The target was a putative transcriptional regulator from Agarivorans.

Target sequence: MANTQIKKAKITSERVKPTKGRPEVDAAGRDLFLKQVTSGLLEGHLTQGQALKELRLKVLNLKQEQYASMVGVSRKVLSQIENDKGNFSFSIINKVFRPVGLQVGIIPRHQDVLRDALLTPSNKYNLKD

Starting binder: SEEEEAARDAEMIAYIVEFLQQMMAMMEAGNYGRGNLYIFGYFLRKLQRLLKKRGGKHPKAARIARRLARRFRKVLRAYRASQ

The two are predicted to dock like this:
């Protein structure tokens, strides 16, 4: 019953018609895709560079030049990061991932340890961006 | 140069305005998640900083940004109420 109305919502979704060279991104796909890329990073199925490129293209629909300007790095640095080339500071990696709400972090190597930590309250350690 | 920087800023302002308007339409239709809210907030803050940096040279974009901010607050209230 509820699923029928959800299917009809696809018809009423507003879409910006693509200009030349821009892929179209619908709303439900953007949020799910962000979750999928984040999962792939945490599970080790994606490198940092692979994840950044996917998010830039499919979530934000920005060319490298536009993205680099937005986050304050050169296009060459962005290209190197996306191709898993070179070594960059945590500061630079945080810069390029900030638009999509990701940052460098130290996480447990084992998935069960990570899950247990995330289920443990940490109200005392709230951080602001 | 200052002229090149102003041109890049104008291009980014135009892009962000279009991007945020598209996202707002989706979010007002109820088609969004927590990640969309973060991305919108980030780009709205970026737009506001660019508009301030350009000192009133983009009055139409500034009016759009103020309207988007008001609409975003409504979306945030609805999201919080749904949690």
């Amino acid at each position: 019953m509820a699923n029928t109305q959800i299917k009809k919502a696809k018809i009423t979704s507003e879409r910006v018609k693509p200009t030349k060279g821009r892929p179209e991104v619908d709303a439900a796909g953007r949020d799910l895709f962000l979750k999928q890329v984040t999962s792939g990073l945490l599970e080790g199925h994606l490198t940092q560079g692979q994840a950044l490129k996917e998010l830039r293209l499919k979530v934000l629909n920005l060319k490298q030049e536009q993205y680099a300007s937005m986050v304050g790095v050169s296009r060459k640095v962005l290209s190197q990061i996306e191709n898993d080339k070179g070594n960059f500071s945590f500061s630079i990696i945080n810069k390029v991932f900030r638009p999509v709400g990701l940052q460098v972090g130290i996480i447990p190597r084992h998935q069960d340890v990570l899950r247990d930590a995330l289920l443990t309250p940490s109200n005392k350690y709230n951080l602001k961006d | 140069s200052e002229e090149e920087e102003a041109a890049r800023d104008a291009e980014m302002i135009a892009y962000i305005v279009e991007f945020l308007q598209q996202m707002m339409a989706m979010m007002e239709a109820g088609n969004y998640g927590r990640g969309n809210l973060y991305i919108f907030g980030y780009f709205l803050r970026k737009l506001q900083r660019l508009l301030k940096k350009r000192g009133g040279k983009h009055p139409k974009a500034a009016r759009i940004a103020r309207r988007l901010a008001r609409r975003f607050r409504k979306v945030l209230r609805a999201y919080r109420a749904s949690q």

Every structure and every effect on binding described here came from a prediction, not from the laboratory.

## Round 1: Met12

We began with p.Met12Leu, and the prediction was essentially unchanged. Met12, on the binder's first helix, only grazed target Gln66 and Met70, and leucine was just as peripheral beside Gln66 and Ser69. The pose shifted and binder Lys46 gained a hydrogen bond to the target's Met70 backbone, without net benefit. The starting design remained the template, our running best.

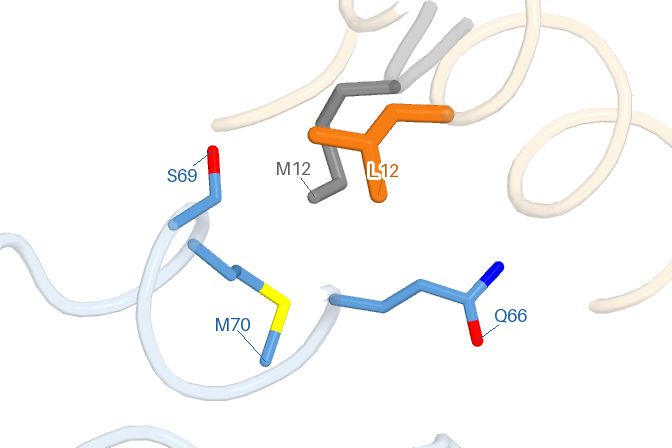
Here is p.Met12Leu by target Gln66, Ser69 and Met70, with the old side chain gray, the new one orange and target residues blue. Each close-up shows one of several predicted models, with close polar atoms joined by dashes; the discussion ignores those that don't recur across predictions.

## Round 2: Tyr42

The calculation strongly disfavored p.Tyr42Ile. On the binder's second helix, Tyr42 had rested against target Arg98 and Pro99; with isoleucine, no reliable placement emerged. Aromatic rings stack well on proline, and a short, branched side chain probably could not cover that surface.

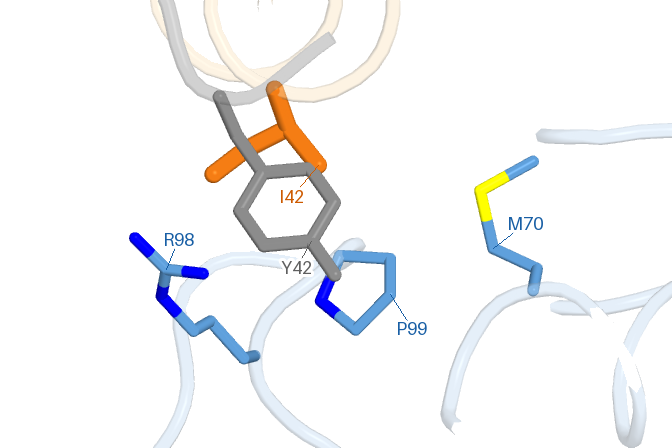
The p.Tyr42Ile site is shown with target Met70, Arg98 and Pro99.

## Round 3: Asn36

Next, p.Asn36Lys came out ahead in the prediction. Asn36, on the second helix, had only brushed target Ala27, Arg30 and Asp31. Lysine formed salt bridges with target Asp26 and Asp31, plus a backbone hydrogen bond to Asp31, so complementary charge plausibly helped.

As the pose shifted, binder Gly33 and Arg34 also hydrogen-bonded to target Asp31, and binder Asn31 to the target's Arg30 backbone, while binder Met26 left target Ala27. This became the template.

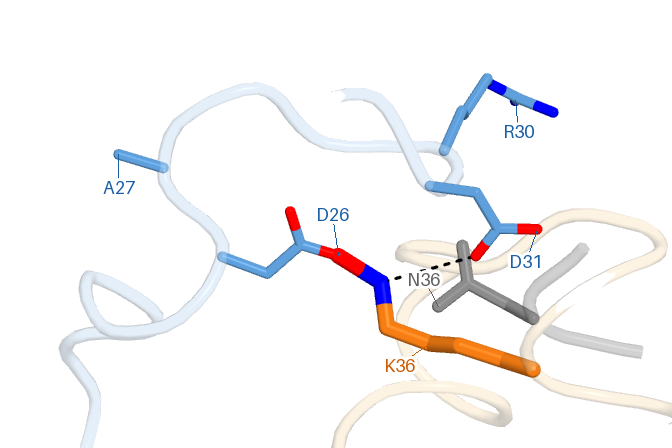
This is p.Asn36Lys among target Asp26, Ala27, Arg30 and Asp31.

## Round 4: Tyr42

The mutation p.Tyr42Phe came out behind. Phenylalanine still lay against target Arg98 and Pro99, although binder Asn31 lost its bond to the target's Arg30 backbone. Keeping the ring seemed to preserve the local fit, but the contacts did not explain why the hydroxyl mattered.

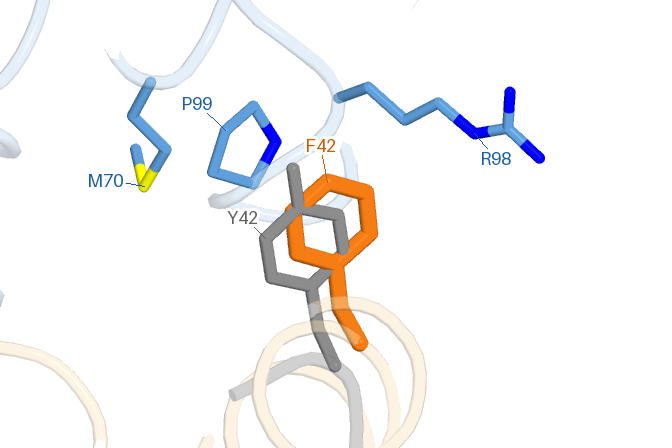
Target Met70, Arg98 and Pro99 accompany p.Tyr42Phe.

## Round 5: Arg34 and Ile39

Together, p.Arg34Lys/p.Ile39Phe fell far behind in the prediction, leaving the binder's position uncertain. Both sites lay on the second helix. Arg34 had made a backbone hydrogen bond to target Asp31 and a salt bridge with Asp129, while Ile39 nestled against target Leu34 and Val100. Phenylalanine may have crowded that patch, or lysine may have replaced arginine poorly; we could not separate the two.

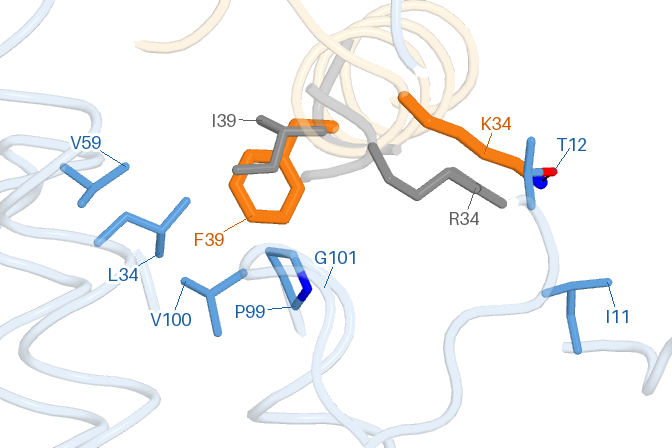
The pair p.Arg34Lys/p.Ile39Phe appears with target residues including Leu34, Val59 and Val100.

## Round 6: Phe43

With p.Phe43Leu, the design was heavily disfavored by the calculation. Phe43, on the second helix, had sat against a nonpolar patch of target Leu60, Met70 and Pro99. Leucine gave no dependable complex, suggesting that greasiness alone could not replace the ring's size and shape.

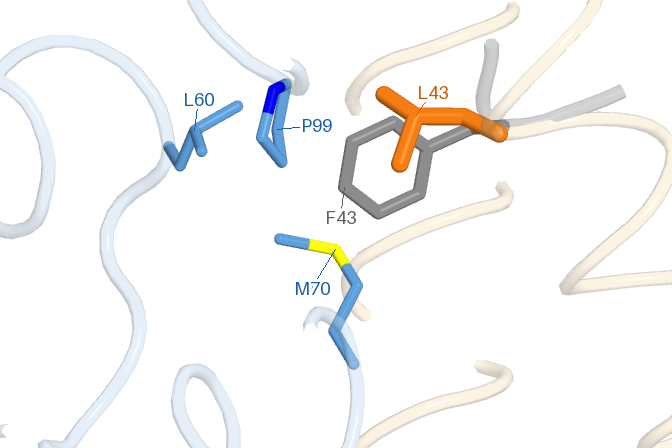
Here p.Phe43Leu is drawn with target Leu60, Met70 and Pro99.

## Round 7: Phe43

The mutation p.Phe43Tyr also came out far behind. The ring was still there, yet the model could no longer place the binder with confidence. Among target Leu60, Met70 and Pro99, the added hydroxyl may have lacked room or a hydrogen-bonding partner.

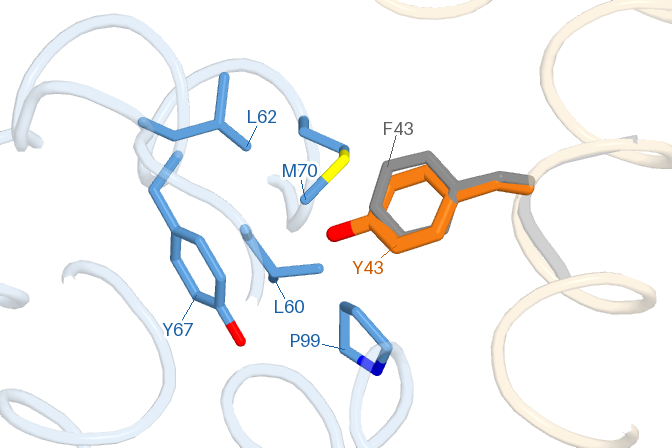
The p.Phe43Tyr variant is laid onto the earlier pose, near target Leu60, Tyr67, Met70 and Pro99.

## Round 8: Arg34 and Phe43

The calculation sharply disfavored p.Arg34Tyr/p.Phe43Ile, and no convincing arrangement appeared. Tyrosine removed the charge that had paired with target Asp129, and isoleucine removed the ring from target Leu60, Met70 and Pro99. Either loss could have been responsible.

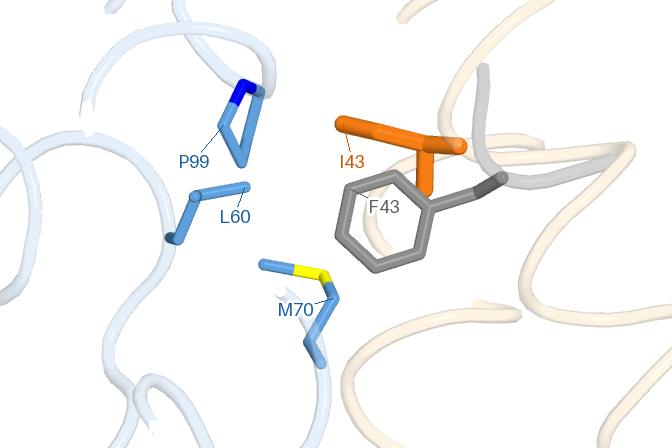
This view shows p.Phe43Ile with target Leu60, Met70 and Pro99.

## Round 9: Tyr15 and Tyr42

For p.Tyr15Arg/p.Tyr42Trp, the prediction put the variant far behind, with its docking unresolved. Tyr15, on the first helix, had hydrogen-bonded to the target's Leu60 backbone and touched Leu62, while Tyr42 covered target Arg98 and Pro99. A positive charge at the first site or a bulkier ring at the second might have interfered.

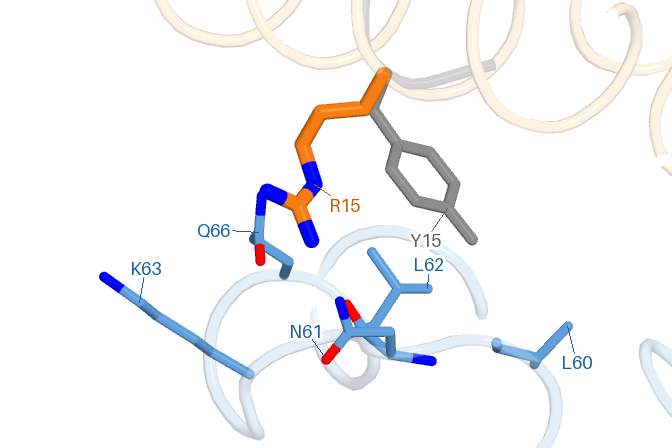
The variant carrying p.Tyr15Arg is overlaid on the earlier pose, beside target Leu60, Leu62, Lys63 and Gln66.

## Round 10: Phe43

Then p.Phe43Asn was disfavored, though less severely than the earlier replacements there. The binder took a different pose, in which asparagine hydrogen-bonded to the target's Pro99 backbone. That bond apparently did not repay the lost packing against target Leu60, Met70 and Pro99.

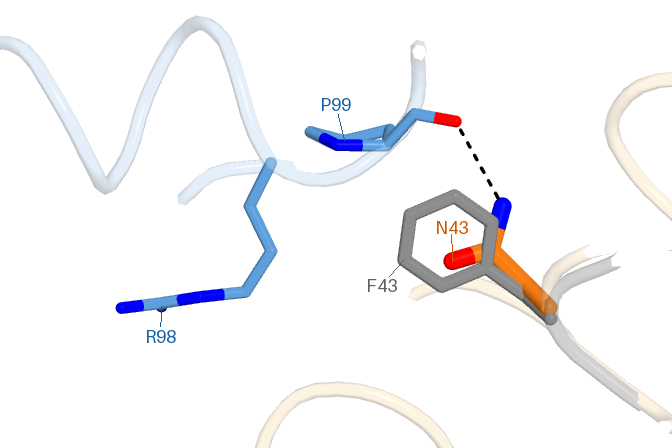
For p.Phe43Asn, the old binder is laid onto the new pose by target Arg98 and Pro99.

## Round 11: Tyr15

The mutation p.Tyr15Glu came out far ahead in the prediction. Tyrosine's contacts with target Leu60 and Leu62 gave way to glutamate lying against Gln66 and Met70. The pose shifted, bringing binder Ile16 onto target Met70, and binder Phe19 onto both Leu62 and Met70.

There were losses too: binder Met12 left target Gln66, binder Asn31 lost its bond to target Arg30, and binder Lys36 lost its salt bridge with target Asp31. Glutamate made no salt bridge itself, so the gain may have come from letting the first helix settle around target Met70. This became the template.

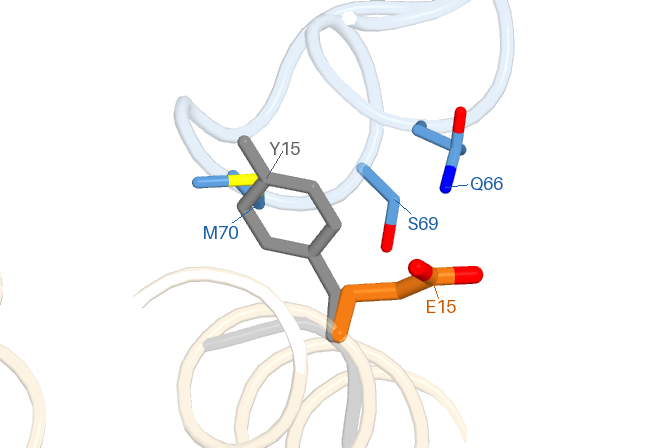
For p.Tyr15Glu, the old binder is laid onto the new pose by target Gln66, Ser69 and Met70.

## Round 12: Gly30

The calculation strongly disfavored p.Gly30Ile, which left no trustworthy binding mode. Gly30, in the loop between the binder's first two helices, had no steady target contact, so lost contacts could not explain this. Glycine permits backbone angles that isoleucine resists, and the loop may have needed them.

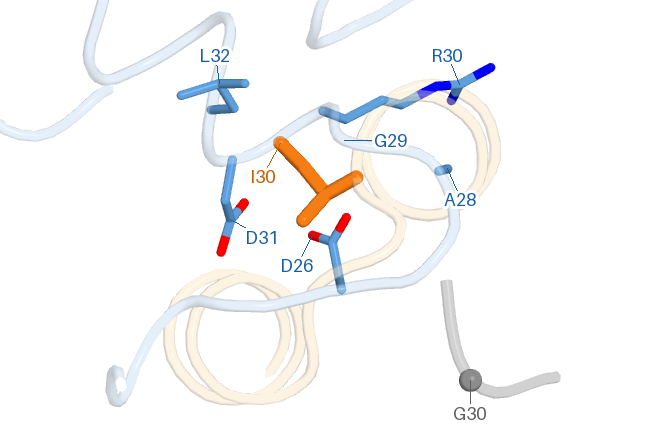
The p.Gly30Ile variant is superposed on the earlier pose, near target Asp26, Arg30 and Asp31.

## Round 13: Phe43

On its own, p.Phe43Ile came out far behind. In this template, the ring had lain among target Tyr67, Met70, Val71 and Pro99. Isoleucine left the complex poorly defined, again suggesting that a smaller aliphatic group could not fill the site.

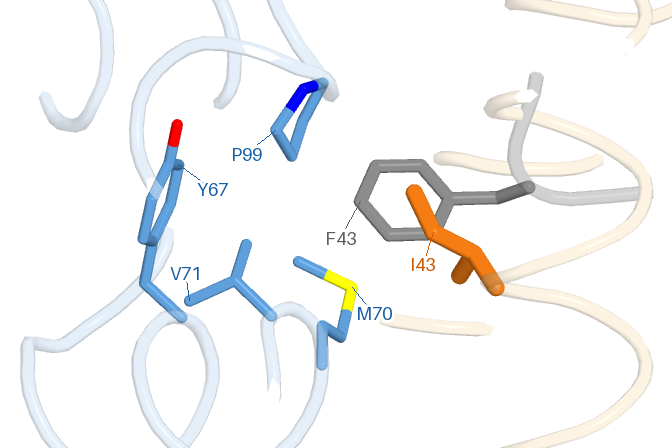
Target Tyr67, Met70, Val71 and Pro99 are shown around p.Phe43Ile.

## Round 14: Met12

The prediction placed p.Met12Gln far behind, without a secure fit to the target. Met12 had only skimmed target Ser69 and Gly72, which hardly explained so large an effect. Since leucine had been tolerated in the starting design, nonpolar character may have mattered here.

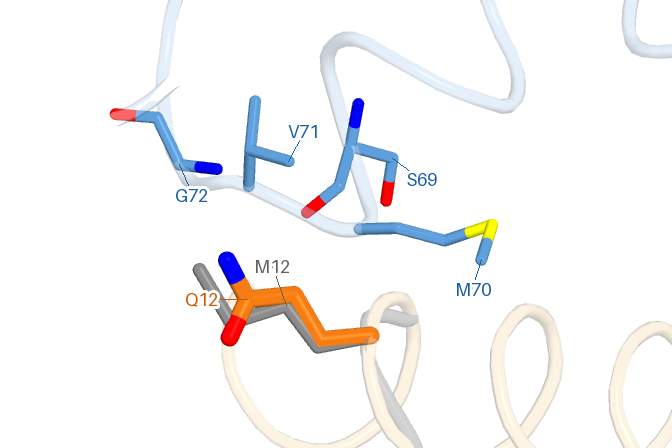
The p.Met12Gln variant is laid onto the earlier pose, beside target Ser69, Met70, Val71 and Gly72.

## Round 15: Tyr79

With p.Tyr79Asp, the calculation showed no real preference. Tyr79, on the binder's third helix, had no lasting target contact, whereas aspartate formed a salt bridge with target Arg30. Exposed ion pairs often barely repay the cost of shedding water, which may have applied here. The template stayed as it was.

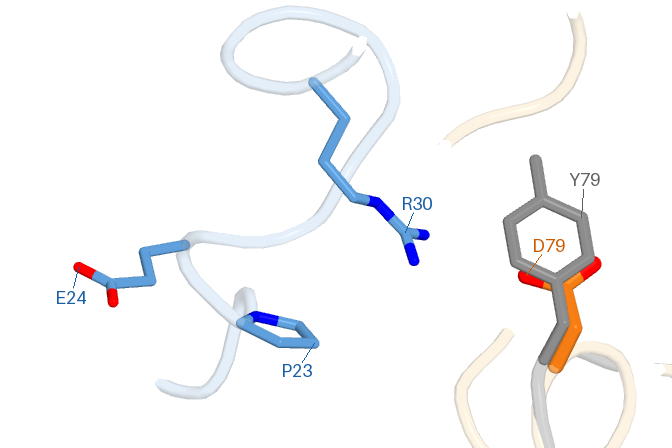
Here is p.Tyr79Asp with target Pro23, Glu24 and Arg30.

## Round 16: Gly33 and Tyr38

The pair p.Gly33Lys/p.Tyr38His was strongly disfavored by the calculation. In the binder's loop, Gly33 had made a backbone hydrogen bond to target Asp31, which lysine merely leaned against. On the second helix, Tyr38 had bonded to the target's Arg98 backbone and covered Val100 and Gly101; the shorter histidine kept only Gly101. The pose also shifted, taking binder Glu15 off target Met70. Both lost bonds could have contributed.

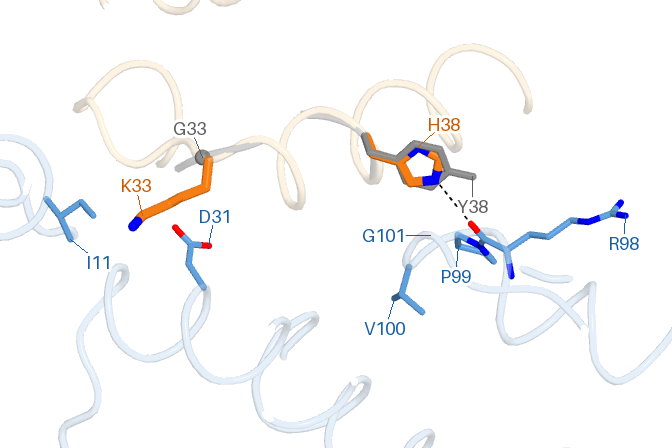
For p.Gly33Lys/p.Tyr38His, the old binder is laid onto the new pose, with target Asp31, Arg98, Val100 and Gly101.

## Round 17: Asn31

Next, p.Asn31Leu came out far behind, and the model found no clear way to seat it. Binder Asn31, in the loop, had only light contact with target Arg30. Asparagine often supports turns, so leucine may have disturbed the loop's shape.

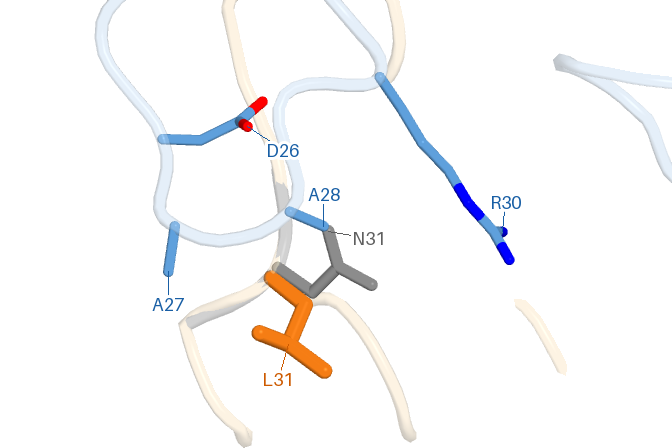
The p.Asn31Leu variant is overlaid on the earlier pose, near target Asp26, Ala27, Ala28 and Arg30.

## Round 18: Asn31

The calculation heavily disfavored p.Asn31Val as well, again leaving the placement uncertain. The faint contact with target Arg30 explained little. With both leucine and the smaller valine behind, asparagine's polarity or backbone preferences seemed more relevant than size.

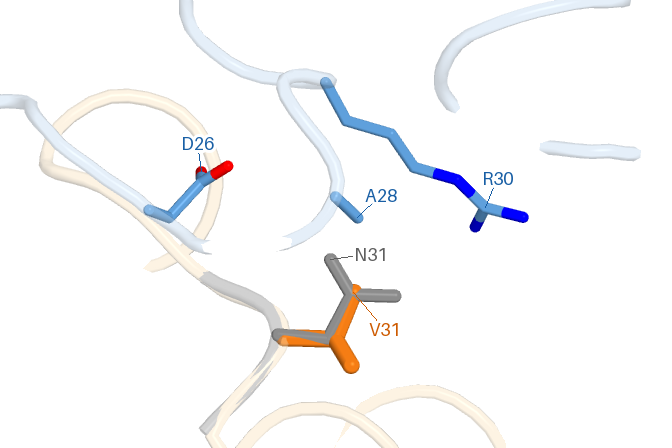
The p.Asn31Val variant is superposed on the earlier pose, near target Asp26, Ala28 and Arg30.

## Round 19: Glu11 and Lys36

The combination p.Glu11Gln/p.Lys36Asp was favored by the calculation. On the first helix, Glu11 had rested against target Ser69, which glutamine only grazed. Lys36 had by now retained just a backbone hydrogen bond to target Asp31. Aspartate instead formed a salt bridge with target Arg30, despite sitting near the like-charged Asp31.

The pose shifted, and binder Asn31 gained hydrogen bonds to target Arg30 and the Ala27 backbone. Meanwhile, binder Phe19 left target Leu60, and binder Gly33 and Arg34 lost their bonds to target Asp31. The network around Arg30 was a plausible source of the gain, but neither mutation was tested alone. Both were kept.

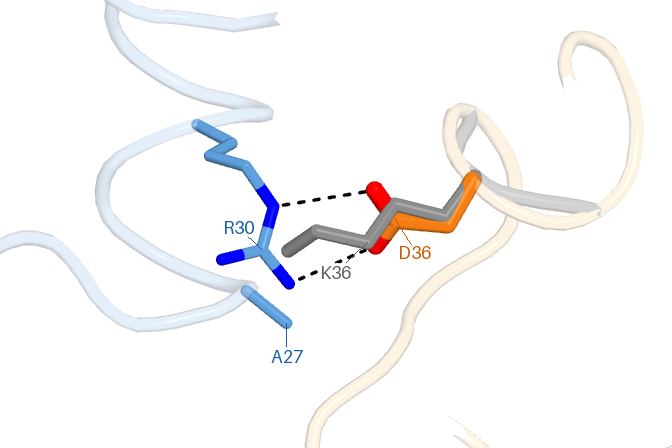
For p.Lys36Asp, the old binder is laid onto the new pose by target Ala27 and Arg30.

## The resulting design

That variant was the best overall. It carried p.Glu11Gln/p.Tyr15Glu/p.Asn36Asp relative to the start and came out far ahead of it, with a confidently predicted interface.

Final binder: SEEEEAARDAQMIAEIVEFLQQMMAMMEAGNYGRGDLYIFGYFLRKLQRLLKKRGGKHPKAARIARRLARRFRKVLRAYRASQ

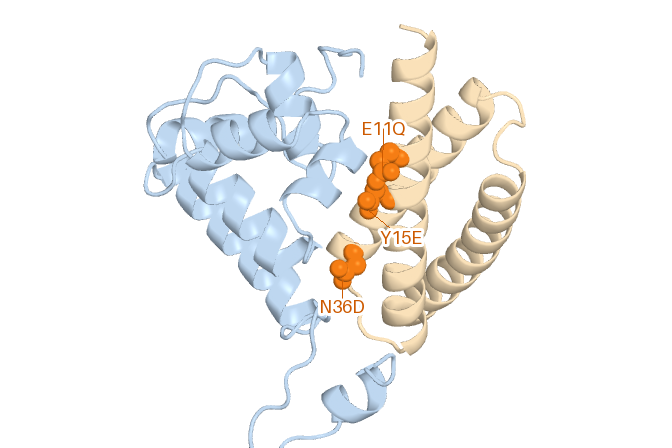
The final complex shows the target in pale blue, the binder in pale orange and side chains that differ from the start as orange spheres.

So what did the predictions favor against this target? First came nonpolar cover around target Met70, from binder Met12, Ile16, Phe19 and Phe43, with Ile39 against target Leu60 and Val100. Binder position 43 called for phenylalanine, and position 15 did much better with glutamate, beside target Gln66, than with tyrosine.

Second, the best design set two tyrosines along the target's loop and helix end from Arg98 to Gly101: Tyr42 for packing, and Tyr38 for packing and a hydrogen bond to the Arg98 backbone. Third, it met target Arg30 with polar partners, binder Asn31 and Asp36, alongside packing from Met26. Either charge at binder position 36 had found a partner, depending on the pose.

The predictions argued against replacing binder Phe43 or Tyr42, even conservatively, against glutamine at position 12, and against aliphatic side chains at loop positions 30 and 31, however lightly those touched the target.